# Mutating a nanobody against a Ycf48/Hcf136-like protein

The target is a photosynthesis system II assembly factor Ycf48/Hcf136-like domain-containing protein from Phyllobacteriaceae; the sequence here may cover just one domain.

Target sequence: MTVSLADPKVVYGAYGVLQMSRDAGKSWSEVGPLPDNLIDMAASANDAKTIYAATEMGLAVSKDEGRTWETILDGAPVSFVEVTGDGTAYAFVLGRGFVRFREDQPTPDTVSNDWGNRIPLHLAVDPTNAKRMFVATHKGDILVSADGGIKWTVLGG

Starting binder, a 124-residue nanobody (VHH): QVQLQESGGGLVQAGGSLKLSCTASGLTSDILILGWFRQIARKKREFVASIALYFRNTNYLDSVKGRFIISRDDAKNTLYLQMNSLKPEDTAVYYCAAGSDGRGMTNPDYYAYWGQGTQVTVSS

Predicted structure:
């Protein structure tokens, strides 16, 4: 489930099919099928009709409430996608690493690529300091960055 | 300790099929990828297929795509390579490998653990 940052009454959900609310989750309608092998979704900060899908095969964007999808990346699993209120999107691409792009120019740049045996599955970005970030990995570790995802250290270590 | 053992190799006529198995023990959450590589005499090991353990994403050498299928039986900790429509150029020693670096999906240098290999010979 992901809430539009552009219009907080708009909510997208993945419950067998892609569903949408326009009244902050009070009522729901079916939009269409889920993208194949969906791992994660994130709503755009700039446009209530725009959503990103992280899948086992790549990263895609819909600009029409999930009716059609365009590829941003393919050829590898994407473990998460996260959009911050300033219109920056983040994802992790197996084999490539932690990537970032602006929504108005969705060409991902690699921020860090030496993840060894770790796969981040979730990202949290401090809403008051975009350089302060946390990931949870598949191994149960929590890592923290103070520089926007370039360097990561084990929290509590 | 990660240990890998291949089986299922042999002699087969062109157009035939074989199924390779790789029994894995000691896999930990550090292992991200399992793969098959092959080596023809006096050449470097060639990537054939891989499967990501946390994800189900598979990758194939272009020349085997559509003919070979990598799969895994999680309950038996066994990796498979179903090889169909075999050609004489598929003749090689086939190796099972395990890697702990996500950058190593097709690159043998990122696979730290290797089996002993099983010979596949395809006659015309």
């Amino acid at each position: 489930m992901t809430v539009s940052l552009a219009d907080p009454k708009v909510v997208y959900g993945a419950y067998g099919v892609l569903q949408m609310s326009r009244d902050a989750g009070k009522s729901w309608s079916e939009v269409g099928p889920l993208p194949d092998n969906l791992i994660d979704m994130a709503a755009s900060a700039n446009d209530a009709k725009t959503i990103y899908a992280a899948t086992e095969m790549g990263l895609a964007v819909s600009k029409d409430e999930g009716r059609t999808w365009e590829t941003i990346l393919d050829g590898a699993p994407v473990s998460f996608v996260e959009v911050t209120g300033d219109g920056t999107a983040y994802a992790f691409v197996l084999g490539r690493g932690f990537v970032r792009f602006r929504e108005d120019q969705p060409t991902p740049d690699t921020v860090s690529n030496d993840w060894g045996n770790r796969i981040p599955l979730h990202l949290a970005v401090d809403p008051t300091n975009a350089k302060r970030m946390f990931v949870a990995t598949h191994k149960g570790d929590i890592l923290v960055s103070a520089d926007g995802g370039i360097k990561w250290t084990v929290l509590g270590g | 300790q990660v240990q890998l053992q291949e089986s299922g190799g042999g002699l087969v006529q062109a157009g035939g099929s074989l199924k390779l198995s790789c029994t894995a023990s000691g896999l930990t959450s550090d292992i991200l990828i399992l793969g098959w590589f092959r080596q023809i005499a006096r050449k470097k090991r060639e990537f054939v297929a891989s499967i990501a353990l946390y994800f189900r994403n598979t990758n194939y050498l272009d020349s085997v795509k559509g003919r070979f299928i990598i799969s895994r039986d999680d309950a038996k900790n066994t990796l498979y390579l179903q090889m169909n429509s075999l050609k004489p150029e598929d003749t090689a020693v086939y190796y099972c490998a395990a890697g702990s670096d996500g950058r190593g999906m097709t690159n043998p240098d990122y696979y730290a653990y290797w089996g002993q290999g099983t010979q596949v010979t395809v006659s015309s």

The site on the target combines strand residues such as Ile39, Ser79 and Leu121 with loops carrying Glu56, Pro77, Leu94, the Asp114 to Ile119 stretch, His138 and Lys139. The binder's CDR1 loop starts near the histidine and lysine, CDR2 covers a largely hydrophobic patch, and CDR3 pairs with loop backbone. Numbering is sequential along each chain and follows no antibody scheme.

All structures and binding outcomes here are computed, not measured. Each variant is compared with the parent sequence, the best design at that point.

## 1. Variant D30W+Y54E+F55V+R103S

D30W+Y54E+F55V+R103S on the binder: predicted binding sharply down versus the parent sequence. In the parent, binder Asp30 and Arg103 form salt bridges with target Lys139 and Asp114, while binder Tyr54 and Phe55 cover hydrophobic surface. The variant cannot be placed reliably. Losing both charges and both CDR2 rings is a plausible cause, though their effects cannot be separated. The parent stays.

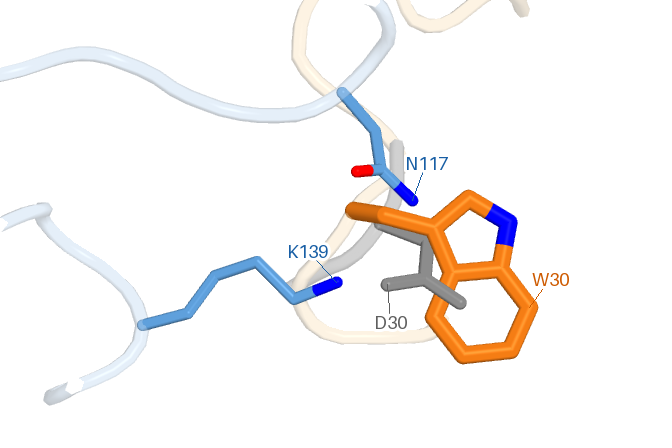
D30W overlaid on the parent pose near target Asn117 and Lys139, with the old side chain gray, the new one orange and target residues blue. In every panel, a dashed line is a polar contact in that particular model; the text follows the consensus of the predictions, so the two can differ.

## 2. Variant Y54T+F55Y+N57Y+S100T

Y54T+F55Y+N57Y+S100T is predicted to render the binder far less potent at binding the target. Binder Tyr54 originally lies against target Ile119, Leu121 and His138, a spread that threonine is probably too short to cover. Binder Phe55 and Asn57 both meet target Pro77, so enlarging them together might also crowd it. No dependable structure emerges to test either idea, and the mutations are dropped.

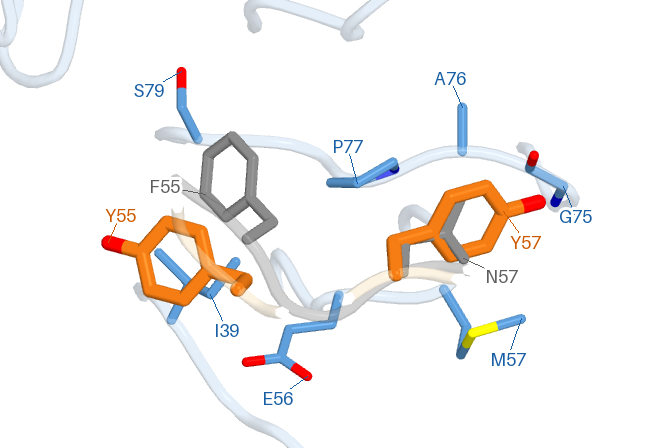
F55Y and N57Y overlaid on the parent pose, with target Ile39, Glu56, Pro77 and Ser79.

## 3. Variant D30I+F55Y+N57K+S100Y

D30I+F55Y+N57K+S100Y against the target: strongly unfavorable in the prediction. Isoleucine cannot reproduce the polar contacts of binder Asp30 with target Asn117 and Lys139. Tyrosine also adds bulk at binder position 100, where the main chain pairs closely with target Asn117. Either could matter, but the variant's binding mode is unresolved. The parent sequence is kept.

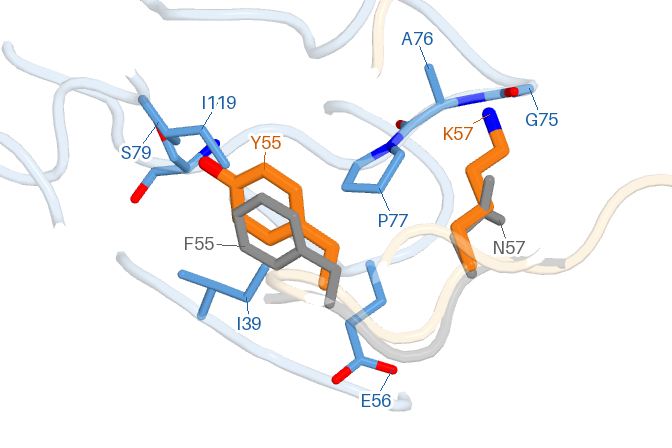
F55Y and N57K superimposed on the parent pose, with target Ile39, Glu56, Pro77 and Ile119.

## 4. Variant D30S+Y54W+S100N+R103Q

With D30S+Y54W+S100N+R103Q, predicted binding falls far below that of the parent sequence. Serine and glutamine keep binder positions 30 and 103 polar but lack the charges that pair with target Lys139 and Asp114. Tryptophan keeps binder position 54 aromatic but needs more room. Preserving broad chemical character is apparently insufficient in this combination, which yields no trustworthy pose and is set aside.

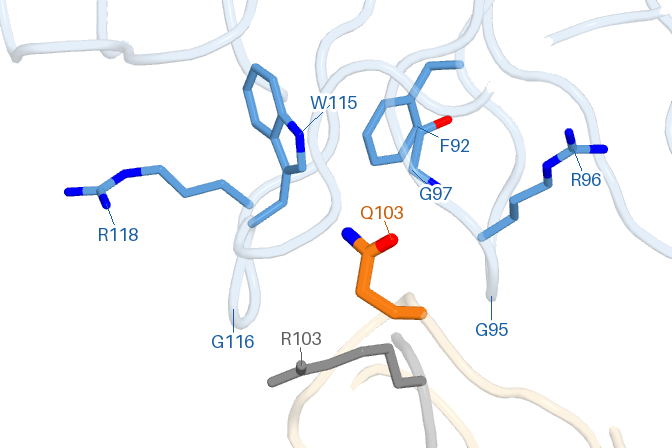
R103Q, shown with target Phe92, Gly95, Trp115, Gly116 and Arg118.

## 5. Variant G102T

G102T is expected to make the binder much more potent at binding than the parent sequence. Binder Gly102 forms main-chain hydrogen bonds with target Gly95 and Gly116. Threonine keeps them and adds packing against target Phe92 and Leu94. The likely benefit is that a small branched side chain fills space that glycine leaves empty, perhaps also stiffening CDR3.

Nearby, binder Arg103 gains contact with target Asn113, and binder Met105 with target Gly95. The improvement comes despite losing the hydrogen bond from binder Ser29 to target His138 and the salt bridge from binder Arg56 to target Glu56. G102T is carried forward.

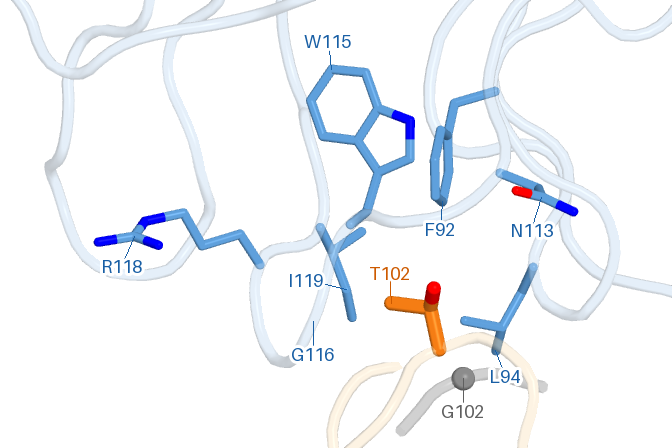
G102T, shown with target Phe92, Leu94, Asn113 and Gly116.

## 6. Variant D30I+L32I+N57S+N59R

D30I+L32I+N57S+N59R is computed to be highly unfavorable for binding. Binder Asp30 again loses the carboxylate that pairs with target Lys139, and binder Leu32, which rests on target Asn117 and Ile119, changes its branching. Binder Asn57 contacts target Pro77 in the parent, whereas binder Asn59 only grazes target Gly75. Disrupted CDR1 contacts are one possible explanation, with no reliable model to confirm it. The parent sequence stands.

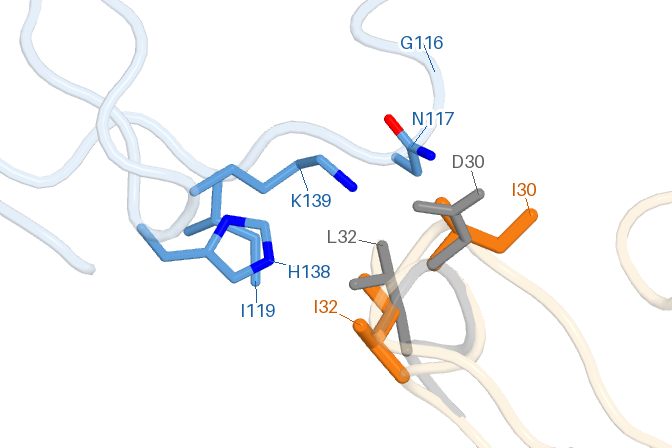
L32I and D30I overlaid on the parent pose, with target Asn117, Ile119, His138 and Lys139.

## 7. Variant I31V+F55Y+N57V+S100T

I31V+F55Y+N57V+S100T on the binder: predicted binding up versus the parent sequence. Binder Val57 keeps the asparagine's contact with target Pro77 and also reaches target Glu56; a nonpolar side chain may suit the proline ring better. Binder Tyr55 meets target Ile39, Pro77 and Ser79 as phenylalanine did, and binder Thr100 retains the backbone bond to target Asn117. Binder position 31 has no consistent contact either way, and binder Met105 leaves target Gly95.

No single mutation can take the credit, and all four join the parent. F55Y and S100T both appeared in rejected variants, which shows how little a combined loss says about each component.

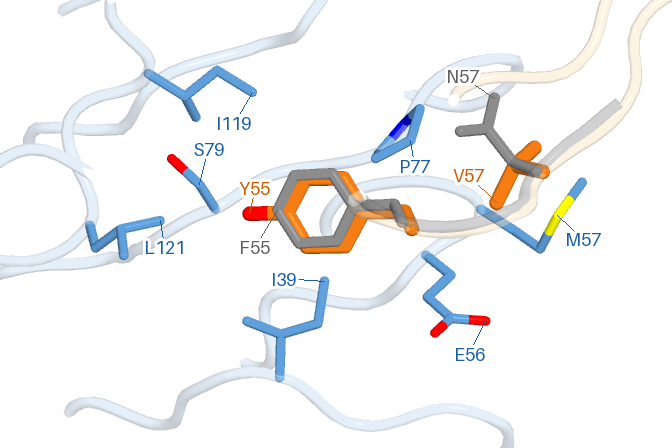
F55Y and N57V, shown with target Ile39, Glu56, Pro77 and Ser79.

## 8. Variant R56P

R56P is predicted to leave the binder about as potent at binding as the parent sequence. Binder Arg56 has no stable partner in this parent, while proline rests against target Glu56. Binder Ser29 and Leu32 regain contact with target His138, and binder Tyr55 reaches target Leu94. In exchange, binder Tyr54, Tyr55 and Val57 lose target Leu121, Ser79 and Glu56, respectively. The changes seem to cancel, and the parent is retained.

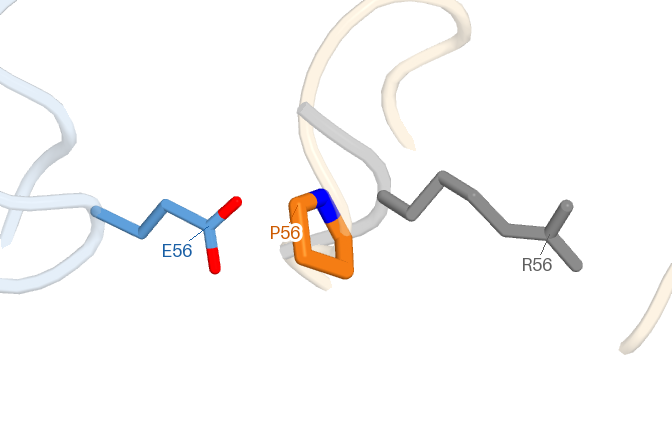
R56P on the binder, shown with target Glu56.

## 9. Variant S29W+Y54L+T100H+T102S

S29W+Y54L+T100H+T102S against the target: predicted to be very unfavorable. Serine lacks the methyl group of binder Thr102, which probably supplies some of its packing against target Phe92 and Leu94. Y54L removes the ring beside target Ile119, Leu121 and His138, and the other two mutations add bulk. The complex is too uncertain to assign the loss, and nothing is adopted.

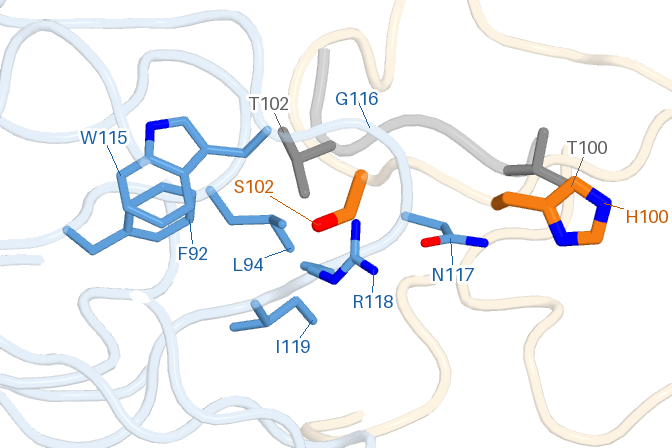
T102S and T100H superimposed on the parent pose, with target Phe92, Leu94, Gly116 and Asn117.

## 10. Variant S29H+Y54W+Y55G+T102W

S29H+Y54W+Y55G+T102W sends predicted binding steeply down from the parent sequence. Glycine removes the whole binder side chain that covers target Ile39, Pro77 and Ser79. Tryptophan at binder position 102 may be too large to fit while its backbone pairs with target Gly95 and Gly116. Both readings rest on the parent structure, since the variant has no well-defined placement. It is discarded.

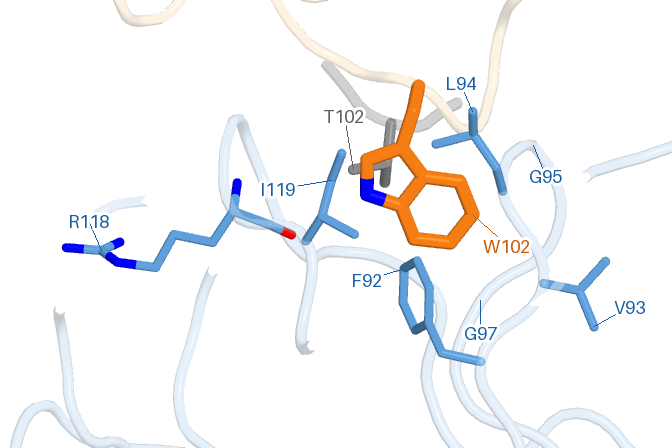
T102W overlaid on the parent pose, with target Phe92, Leu94, Gly95 and Ile119.

## 11. Variant S29L

S29L is modelled as leaving binding potency roughly equal to that of the parent sequence. Binder Ser29 only brushes target Lys139. Leucine packs against that lysine and makes a backbone hydrogen bond to target His138, while binder Tyr55 picks up target Leu94. The added contacts do not explain the flat result, although packing at an exposed edge may be worth little. The parent is unchanged.

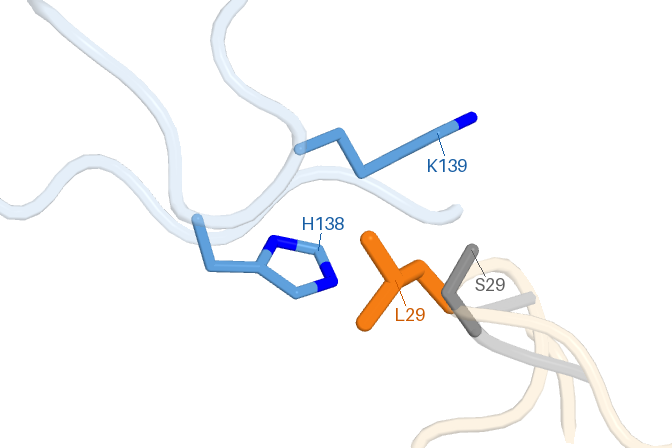
S29L, shown with target His138 and Lys139.

## 12. Variant S29E+L32H+Y54S+T100H

For S29E+L32H+Y54S+T100H, the predicted effect on binding is strongly unfavorable. Binder Leu32 and Thr100 both contact target Asn117, through packing and backbone pairing respectively, and two histidines might fit poorly around it. Serine at binder position 54 would probably leave target Ile119 and Leu121 less covered. No convincing complex is obtained, and the parent sequence remains.

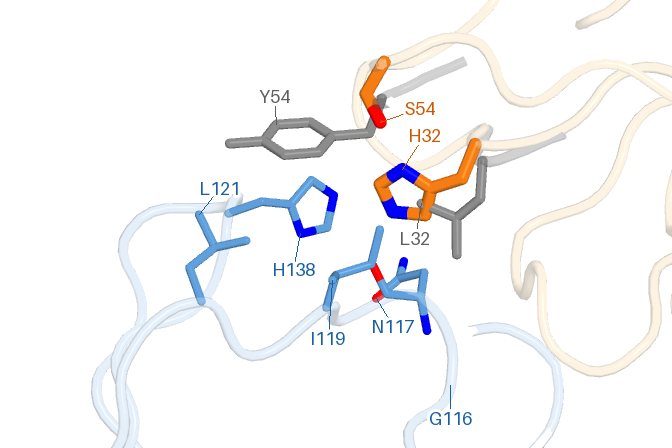
L32H and Y54S laid over the parent pose, with target Asn117, Ile119, Leu121 and His138.

## 13. Variant S29N+D30A+Y54G+R103T

S29N+D30A+Y54G+R103T on the binder: computed binding far down versus the parent sequence. As in variant 1, the binder gives up its Tyr54 ring together with the charges that meet target Lys139 and Asp114. Keeping binder Thr102 and Tyr55 evidently does not compensate for this set of changes. The new contacts cannot be established, and the variant is dropped.

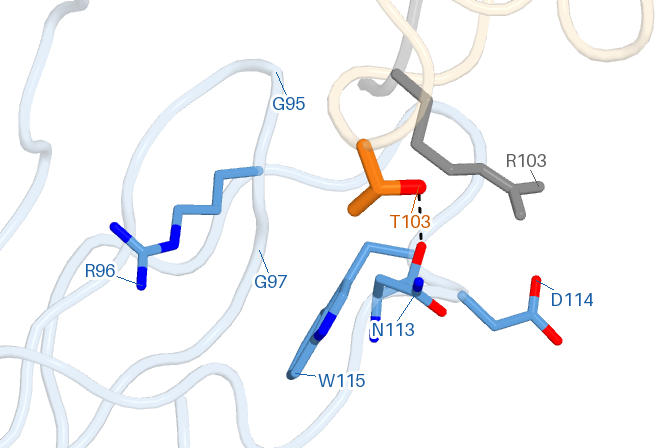
R103T, shown with target Gly95, Asn113, Asp114 and Trp115.

## 14. Variant Y55S+T100Y+D101Y+T102S

Y55S+T100Y+D101Y+T102S is expected to render the binder much less potent at binding. Binder Asp101 touches target Gly116 and lies near the like charge of target Asp114, so neutralizing it could in principle help. Any benefit may be overwhelmed by losing the binder's Tyr55 ring, trimming its Thr102 and placing two tyrosines in a closely paired loop. The pose is uncertain, and the parent sequence is kept.

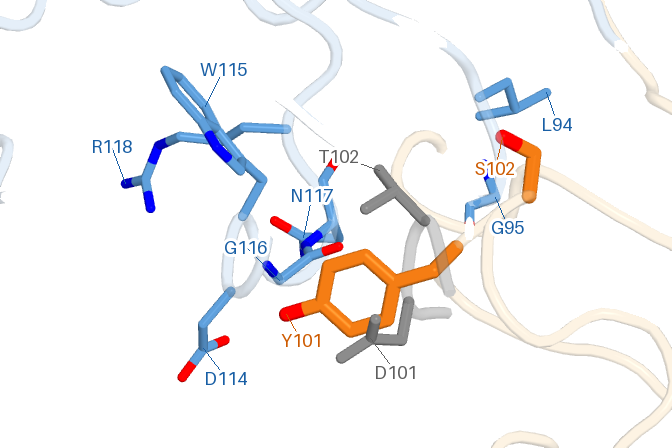
T102S and D101Y overlaid on the parent pose, with target Leu94, Asp114, Gly116 and Asn117.

## 15. Variant S29L+A52L+Y55W+R56P

S29L+A52L+Y55W+R56P against the target: favorable in the prediction. Binder Trp55 keeps the tyrosine's contacts with target Ile39, Pro77 and Ser79 and extends to target Glu56, Leu94, Ile119 and Leu121. The broad indole appears well suited to this mostly hydrophobic patch. Binder Ala52 scarcely reaches target Leu94, whereas leucine there settles against target Pro77.

Binder Leu29 lies against target His138 and Lys139, with a backbone hydrogen bond to the histidine, which binder Leu32 now also contacts. Binder Pro56 only skims target Glu56, and binder Thr102 and Met105 give up target Leu94. Since S29L and R56P are each neutral alone on this parent, the gain probably involves Y55W, A52L or cooperation among the mutations. All four are carried forward.

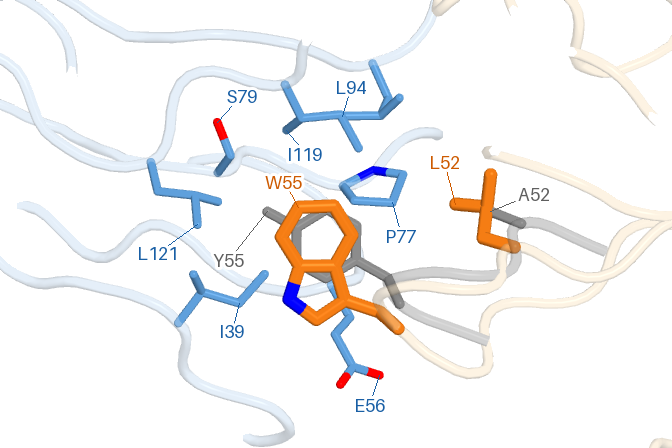
Y55W and A52L, shown with target Ile39, Pro77, Leu94, Ile119 and Leu121.

## 16. Variant W55Y+P56R+V57F+R103Q

With W55Y+P56R+V57F+R103Q, predicted binding is about level with the parent sequence. Binder Tyr55 lacks the tryptophan's reach to target Ser79 and Leu121, and binder Tyr54 also loses that leucine. However, binder Arg56 forms a salt bridge with target Glu56 and a hydrogen bond to target Asn37. Binder Phe57 leaves target Glu56 but spreads across target Met57, Gly75, Ala76 and Pro77.

Binder Gln103 trades the salt bridge with target Asp114 for a hydrogen bond to the backbone of target Asn113, and binder Asp101 no longer sits close to that aspartate. Gains and losses appear to balance, so the parent stays.

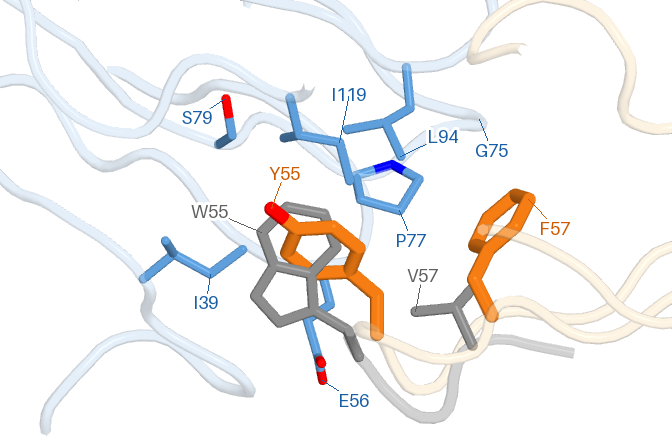
W55Y and V57F, shown with target Ile39, Glu56, Gly75, Pro77 and Leu94.

## What the predictions favor at this site

The best design is variant 15, predicted to bind far better than the starting nanobody and modelled with a confident interface. Relative to the start, it carries S29L+I31V+A52L+F55W+R56P+N57V+S100T+G102T.

Final sequence: QVQLQESGGGLVQAGGSLKLSCTASGLTLDVLILGWFRQIARKKREFVASILLYWPVTNYLDSVKGRFIISRDDAKNTLYLQMNSLKPEDTAVYYCAAGTDTRGMTNPDYYAYWGQGTQVTVSS

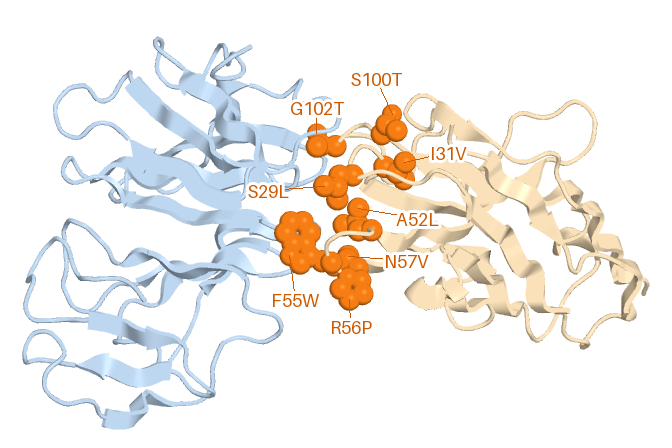
The whole final complex, with the target pale blue, the binder pale orange and side chains that differ from the start as orange spheres.

In CDR3, the predictions favor backbone pairing from binder positions 100 and 102 to target Asn117, Gly95 and Gly116. Threonine at binder position 102, compact but able to reach target Phe92, is the only mutation shown to help on its own.

In CDR2, they favor an aromatic residue at binder position 55 over target Ile39 and Pro77, with nonpolar support at binder positions 52 and 57. Tryptophan reaches furthest, though tyrosine does about as well alongside other changes. Binder Tyr54 covers target Leu121 and His138. In CDR1, binder Leu32 supplies hydrophobic packing, and acidic binder Asp30 engages target Asn117 and Lys139.

Binder positions 29 and 56 tolerate some change, and the binder's Arg103 salt bridge is replaceable in at least one setting. Every variant that replaces binder Asp30 or Tyr54, removes the ring at position 55, puts a ring at position 100 or replaces Thr102 is predicted to bind far worse. Those mutations always come in groups, so individual blame is uncertain, but the predictions favor avoiding them.